A tryptophan on a helix of the target, a DUF4180 domain-containing protein from Sphingopyxis, sits at the center of this site. The binder is a nanobody, numbered sequentially rather than by an antibody scheme. Every structure and binding effect here is computed, not measured.

Target: MTPSHSYHLMDTDGPILAREGDTNDFLSAAWENSATWLAVPRERLAADFFHLPTGLLGAVAQKFQNYNVGLAILGDIEGEKAASKAFRDFVYETNQRRALWFVANETAFREKLDAQN

Starting binder: EVQLVESGGGLVQPGGSLRLSCAASGRSDTPASMGWYRQAPGKGRELVAGIKVASGITGYADSVKGRFTISRDNAKNTLYLQMNSLRPEDTAVYYCAFTYELPGTSRPRYETYWGQGTLVTVSS

Here is the predicted structure of the unmutated complex.
Amino acid sequence: MTPSHSYHLMDTDGPILAREGDTNDFLSAAWENSATWLAVPRERLAADFFHLPTGLLGAVAQKFQNYNVGLAILGDIEGEKAASKAFRDFVYETNQRRALWFVANETAFREKLDAQN
Amino acid sequence: EVQLVESGGGLVQPGGSLRLSCAASGRSDTPASMGWYRQAPGKGRELVAGIKVASGITGYADSVKGRFTISRDNAKNTLYLQMNSLRPEDTAVYYCAFTYELPGTSRPRYETYWGQGTLVTVSS
């Protein structure tokens, strides 16, 4: 029997995830809310997160996997996708999986999460 | 009123083992999740290991994976952390935390209670 998924939505205002170490507070928020997914508005993420060569996205994603928390990034990323084929391809591939999603908003996220159940 | 009491900390040599315990009093219901956090001097608090009670799903910091094991006693609302192959960098105050679902809402809400901490020192 697969457990039901729950999520916690981070506030749009608050400290920015700019370095790998900043991830700890986000993971704590997920666990303190007994969440299997953390929904993070893009406003909480530094621009480097969306620039694949910095490695920040990969490092953050690996931490979330280690703590068994799914990560959903909420917001418009059309500019970033237009600027980088690698990022566009990454977003397409990761959205087909069950660990890291880029979605437009909370409504889209909830629909995608519900479709997985 | 929930009170969490940690025990099992102490001084241990590198390579040694310790087992931390955390017992809850003041509530008889089962928490939704439980976790061990640590804070070394001058550092932020880090989630070391967590367990979601209903599913049994666990999560670990990368630095402790394979060395630490979180577990619980279903009957007694007691949380454990088995710490093996201890290293000097594991030196910290360790805190347990229990997270409970708040009653009577259509959307789940949670409240977390913290223990006072137990010191673990790993030194030759």

At the start, binder L47 and K52 lie against that tryptophan, target W31. CDR3 meets target E32, N33 and S34, while CDR2 and the framework reach target N66, Y67 and N68. Each round makes swaps in the binder and compares the result with the working design, the best so far.

How would G50A, G59R and R107A change engagement with the target?

Prediction: They weaken it greatly. Both CDR2 glycines originally skim target W31, with G59 also near target N66 to N68, and R107 in CDR3 grazes target Y7. The variant has no reliable pose. Crowding at the glycines is plausible, though no swap is isolated.

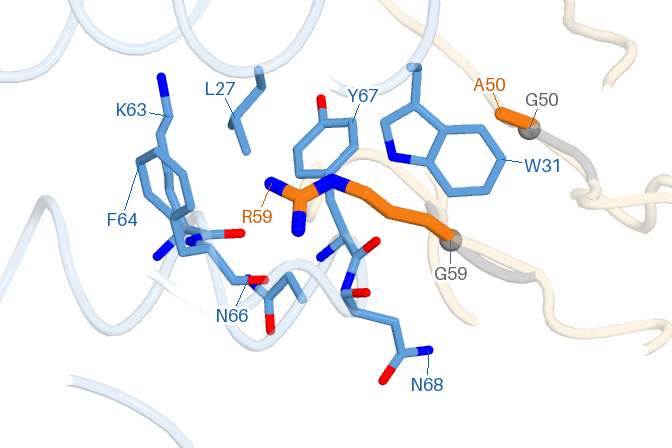
G59R and G50A laid onto the earlier pose near target W31 and N66 to N68, with old side chains gray, new ones orange and the target blue. Each close-up shows one of several predicted models, with close polar atoms joined by dashes; only those that persist from model to model count as bonds in the text.

What would you expect from E111R?

Prediction: Expect stronger binding. Neither side chain at this CDR3 position keeps a target contact, so contacts do not explain the gain, though the charge reversal might act at a distance. E111R joins the working design.

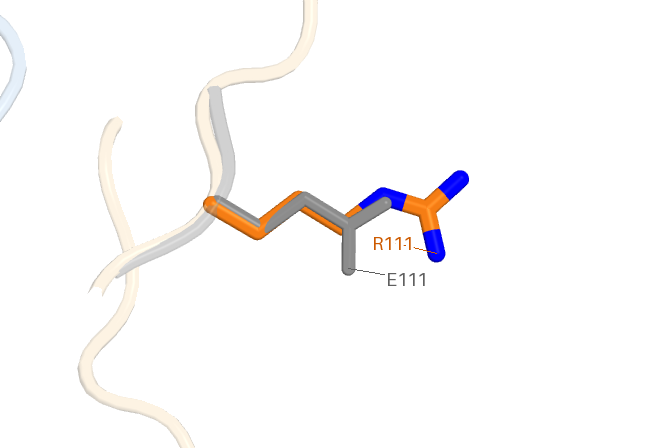
E111R, with no target residue close enough to draw.

Is T99S expected to increase affinity?

Prediction: No, little change is expected. In CDR3, threonine only brushes target W31, E32 and S34. The smaller serine rests against E32 and hydrogen bonds to its backbone, but this brings no clear benefit and is not kept.

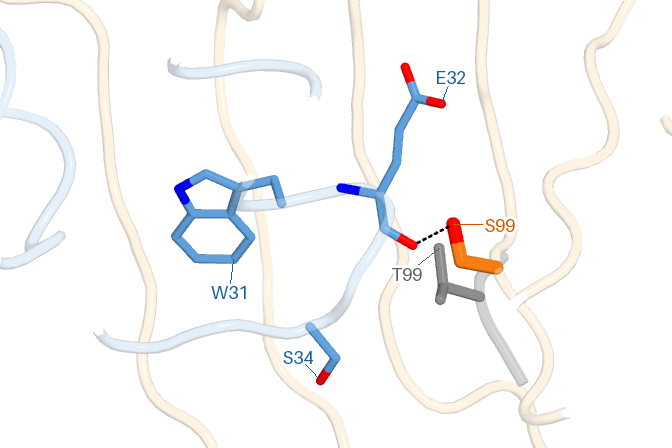
T99S beside target W31, E32 and S34.

What happens to binding with A32S, T99S and Y110F?

Prediction: It likely stays put. Position 32 in CDR1 still grazes target S34, and binder S99 again bonds to target E32. In CDR3, phenylalanine covers target N33 and S34 as tyrosine does, suggesting that the hydroxyl is dispensable. The working design stands.

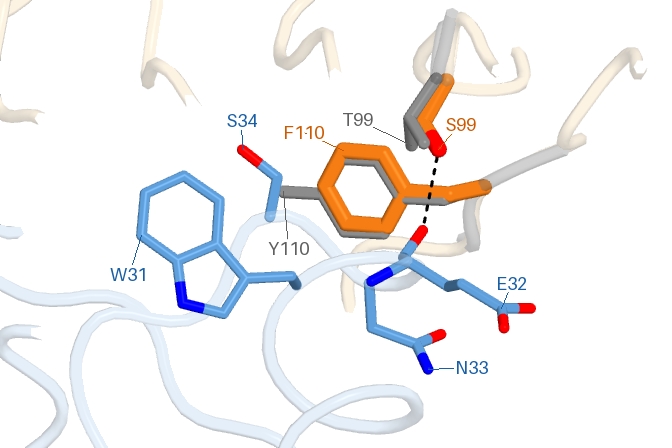
Y110F and T99S beside target W31 to S34.

Do K52R, S55G and S106Y make the binder stick better?

Prediction: No, binding stays roughly level. In CDR2, arginine keeps lysine's contact with target W31 and its hydrogen bond to the target A35 backbone. It trades contact with target S34 for T36 and adds a bond to the N68 backbone. Positions 55 (CDR2) and 106 (CDR3) make no lasting contact. Nothing carries forward.

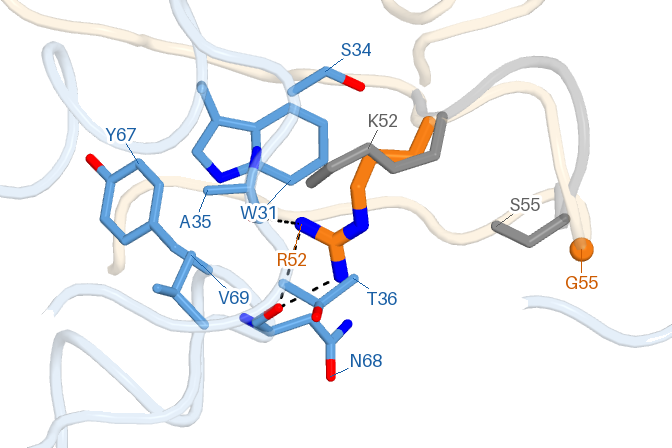
K52R and S55G near target W31, A35, T36 and N68.

How would M34S, S55G and R109E alter engagement?

Prediction: They weaken it sharply. Position 34 in CDR1 skims target W31 before and after, positions 55 and 109 (CDR3) have no lasting contact, and binder I57 loses target N68. Removing a typically buried methionine or adding negative charge might be responsible.

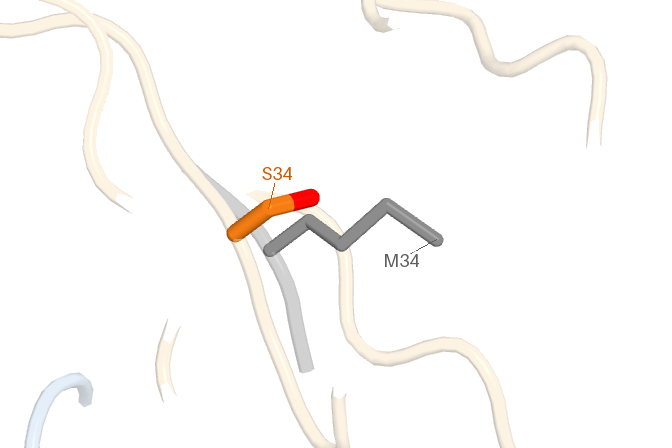
M34S, with no target residue drawn.

What would you expect from K52L, S55G and R111E?

Prediction: Expect much weaker binding. No dependable pose emerges. Leucine cannot supply lysine's hydrogen bond to target A35, but R111E also undoes an earlier gain, so leucine cannot be singled out.

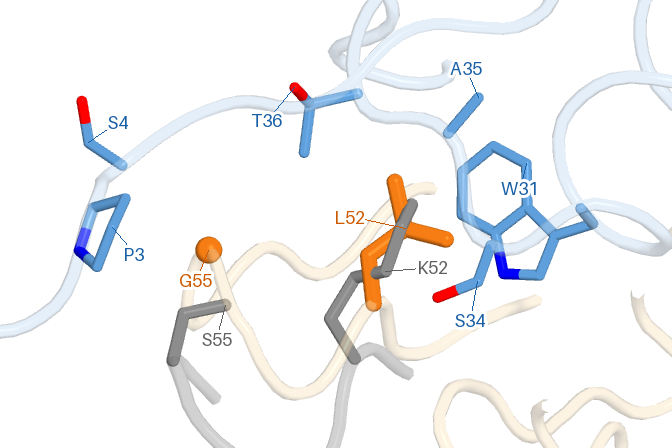
K52L and S55G near target W31 and S34 to T36.

Are K52M, S55G and Y110F expected to raise affinity?

Prediction: Yes, an increase is expected. Methionine gives up the hydrogen bond to target A35 but spreads across target A30, W31 and S34 to T36. Binder G55 now grazes target P3, S4 and T36, and F110 retains tyrosine's contacts. The backbones of binder A32 and M34 gain hydrogen bonds to target S34 and W31, respectively. A flexible, nonpolar chain may suit the tryptophan's surroundings, although the credit is shared. All three swaps enter the working design.

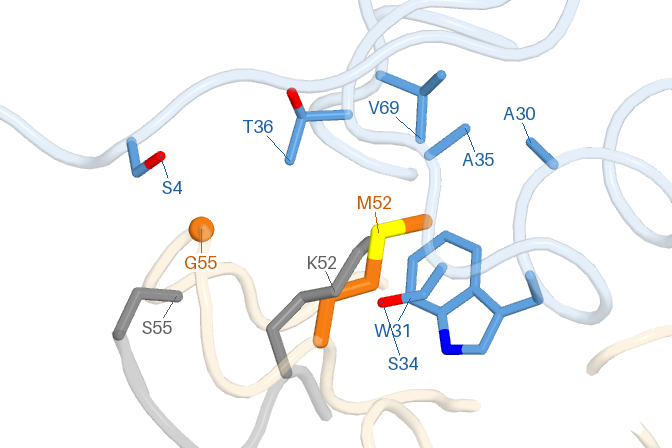
K52M and S55G near target A30, W31 and S34 to T36.

What happens to binding in the E101R variant?

Prediction: It likely goes down. This CDR3 position has no lasting target contact either way, and binder T112 even gains a hydrogen bond to the target E32 backbone. Contacts leave the loss unexplained, but added positive charge evidently does not help everywhere.

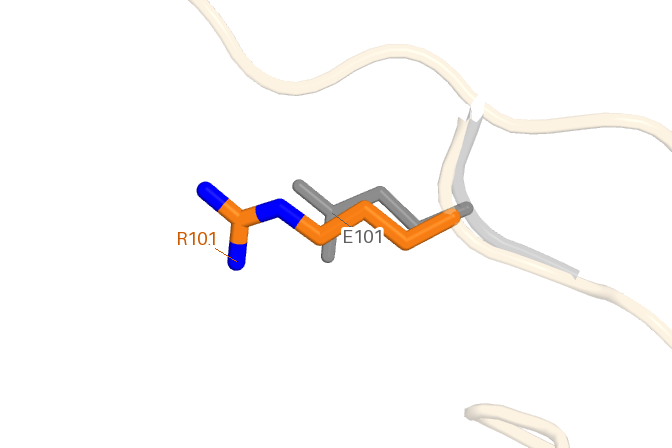
E101R, with no target residue within drawing range.

Do S28T, A54E and T99S tighten the binder's hold?

Prediction: No, they make binding worse. Position 28 in CDR1 stays out of contact, and glutamate at 54 in CDR2 loses alanine's light touch on target S4. Binder S99 bonds to target E32, but binder M34 loses its bond to target W31 and I57 leaves target N68. Those losses may outweigh the gain.

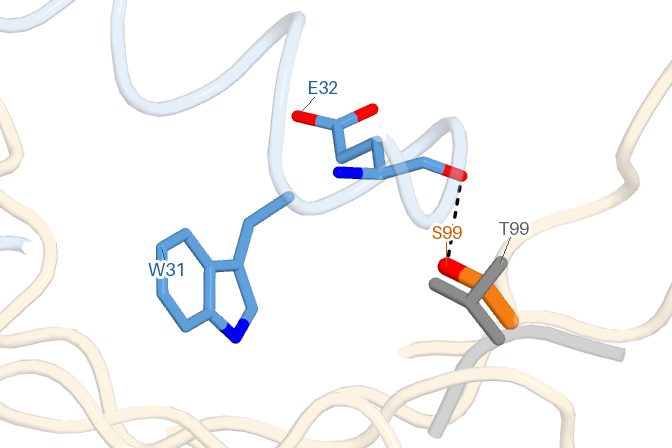
T99S beside target W31 and E32.

How would I57T, E101R and P103S affect engagement?

Prediction: They weaken it severely. In CDR2, isoleucine spans target T36 and N68, while the shorter threonine reaches only N68. Binder M52 also loses T36, and binder M34 its bond to target W31. Both CDR3 swaps lack lasting contacts, but E101R is unfavorable alone, so I57T may be only part of the cause.

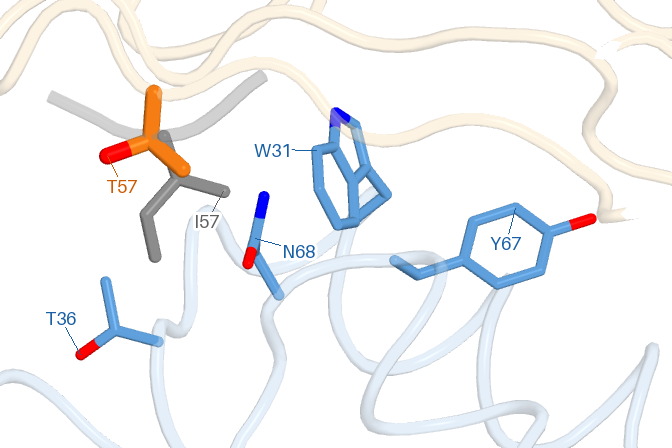
I57T near target W31, T36, Y67 and N68.

What would you expect from A32S, V53I and T99S?

Prediction: Expect stronger binding. Position 32 keeps its backbone bond to target S34, S99 adds its bond to target E32, and binder Y37 gains contact with target S28. Position 53 in CDR2 makes no lasting contact. The serine swaps brought no gain earlier, so V53I or the changed background may matter. The working design takes all three.

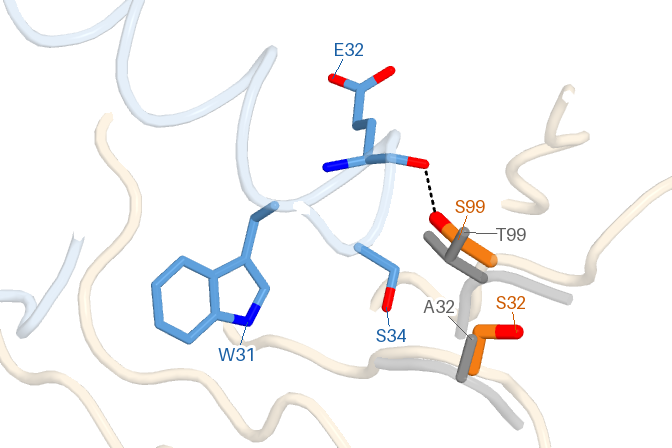
T99S and A32S beside target W31, E32 and S34.

Is I51N expected to increase affinity?

Prediction: No, it should stay about the same. This CDR2 position goes from brushing target W31 to hydrogen bonding with it through the binder's backbone. Losing a nonpolar side chain may offset that bond, and the swap is not kept.

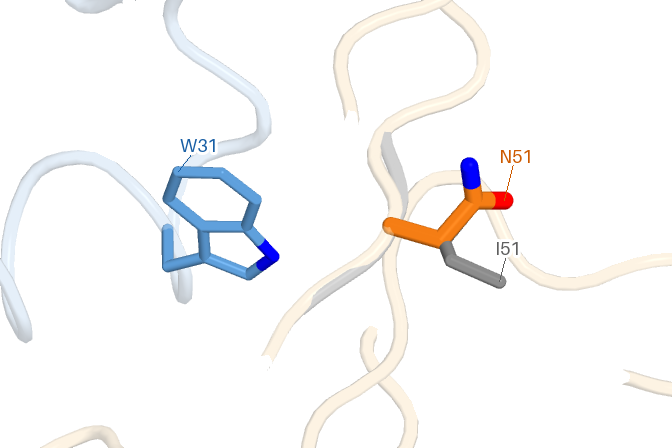
I51N beside target W31.

What happens to binding with G55K, T58I and S99T?

Prediction: It likely falls steeply. Where glycine only skims the target, lysine bonds to target S6 and the S34 backbone and rests against T36. Position 58 in CDR2 keeps its backbone bond to target N68, while T99 loses serine's bond to target E32. Despite new bonds elsewhere, binder S32 and M34 lose their backbone bonds, suggesting that CDR1 sits less well.

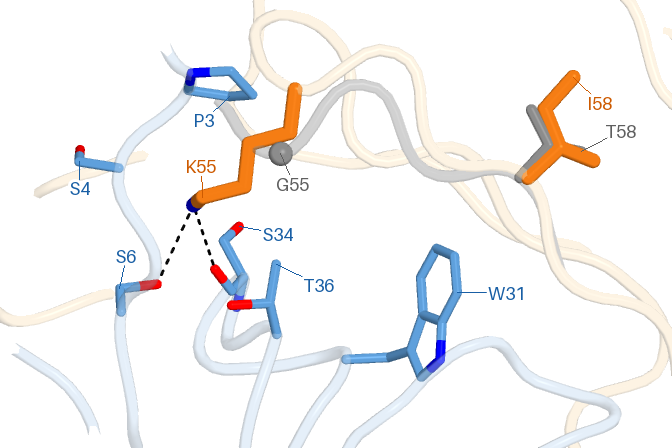
G55K and T58I near target S6, W31, S34 and T36.

Do M52Y, A54V and T112Y make the binder stick better?

Prediction: No, binding is far worse. The pose shifts: position 52 leaves target W31 for F90, position 54 moves from target P3 to F90, E93 and R97, and position 112 in CDR3 leaves target E32 for N66. The larger side chains may not fit the original site.

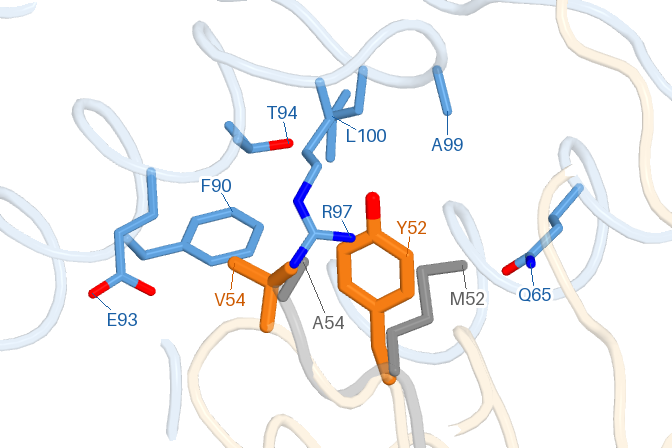
M52Y and A54V near target F90, E93 and R97, with the old binder laid onto the new pose.

How would G50W change engagement?

Prediction: It weakens it greatly. Glycine lies close to target W31, whereas the new tryptophan meets target G58 and A59 in a different pose. As with the variant carrying G50A, this suggests little room for a side chain.

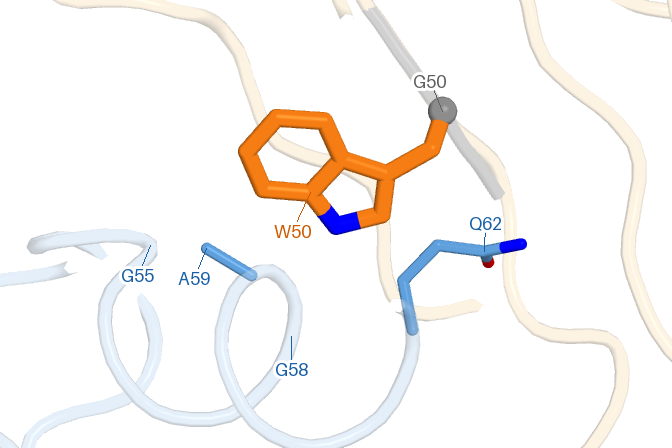
G50W near target G58 and A59, with the old binder laid onto the new pose.

The best design carries A32S, K52M, V53I, S55G, T99S, Y110F and E111R. It has a confidently modelled interface and is predicted to bind far better than the start.

Final binder: EVQLVESGGGLVQPGGSLRLSCAASGRSDTPSSMGWYRQAPGKGRELVAGIMIAGGITGYADSVKGRFTISRDNAKNTLYLQMNSLRPEDTAVYYCAFSYELPGTSRPRFRTYWGQGTLVTVSS

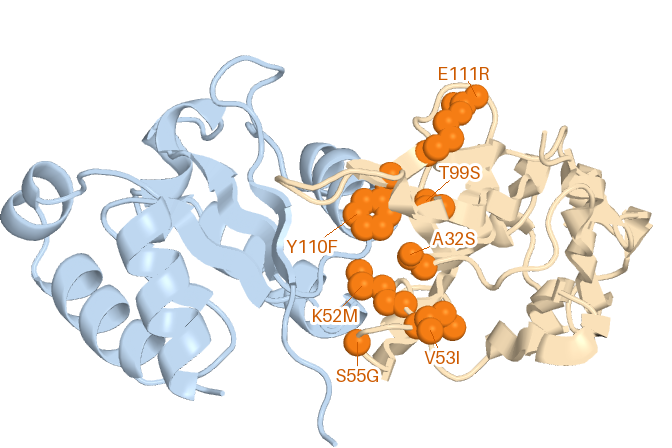
The final complex, target pale blue and binder pale orange, with changed side chains as orange spheres.

The predictions favor surrounding target W31 with nonpolar binder side chains, leucine at 47 and methionine at 52, while CDR1 makes backbone hydrogen bonds to target W31 and S34. They favor an isoleucine at 57 spanning target T36 and N68, an aromatic ring at 110 over target N33 and S34, and a small hydroxyl side chain at 99 beside target E32. Binder R107 pairs with target E106, though the like-charged target R110 is close by. Away from direct contact, arginine is preferred at binder position 111 and glutamate at 101.

Avoid bulk at binder position 50, and be wary of enlarging 54, 55 or 59 or shrinking 34 or 57, although those changes appear only in combinations. An extra hydrogen bond is not enough to improve predicted binding, especially when CDR1 loses its own.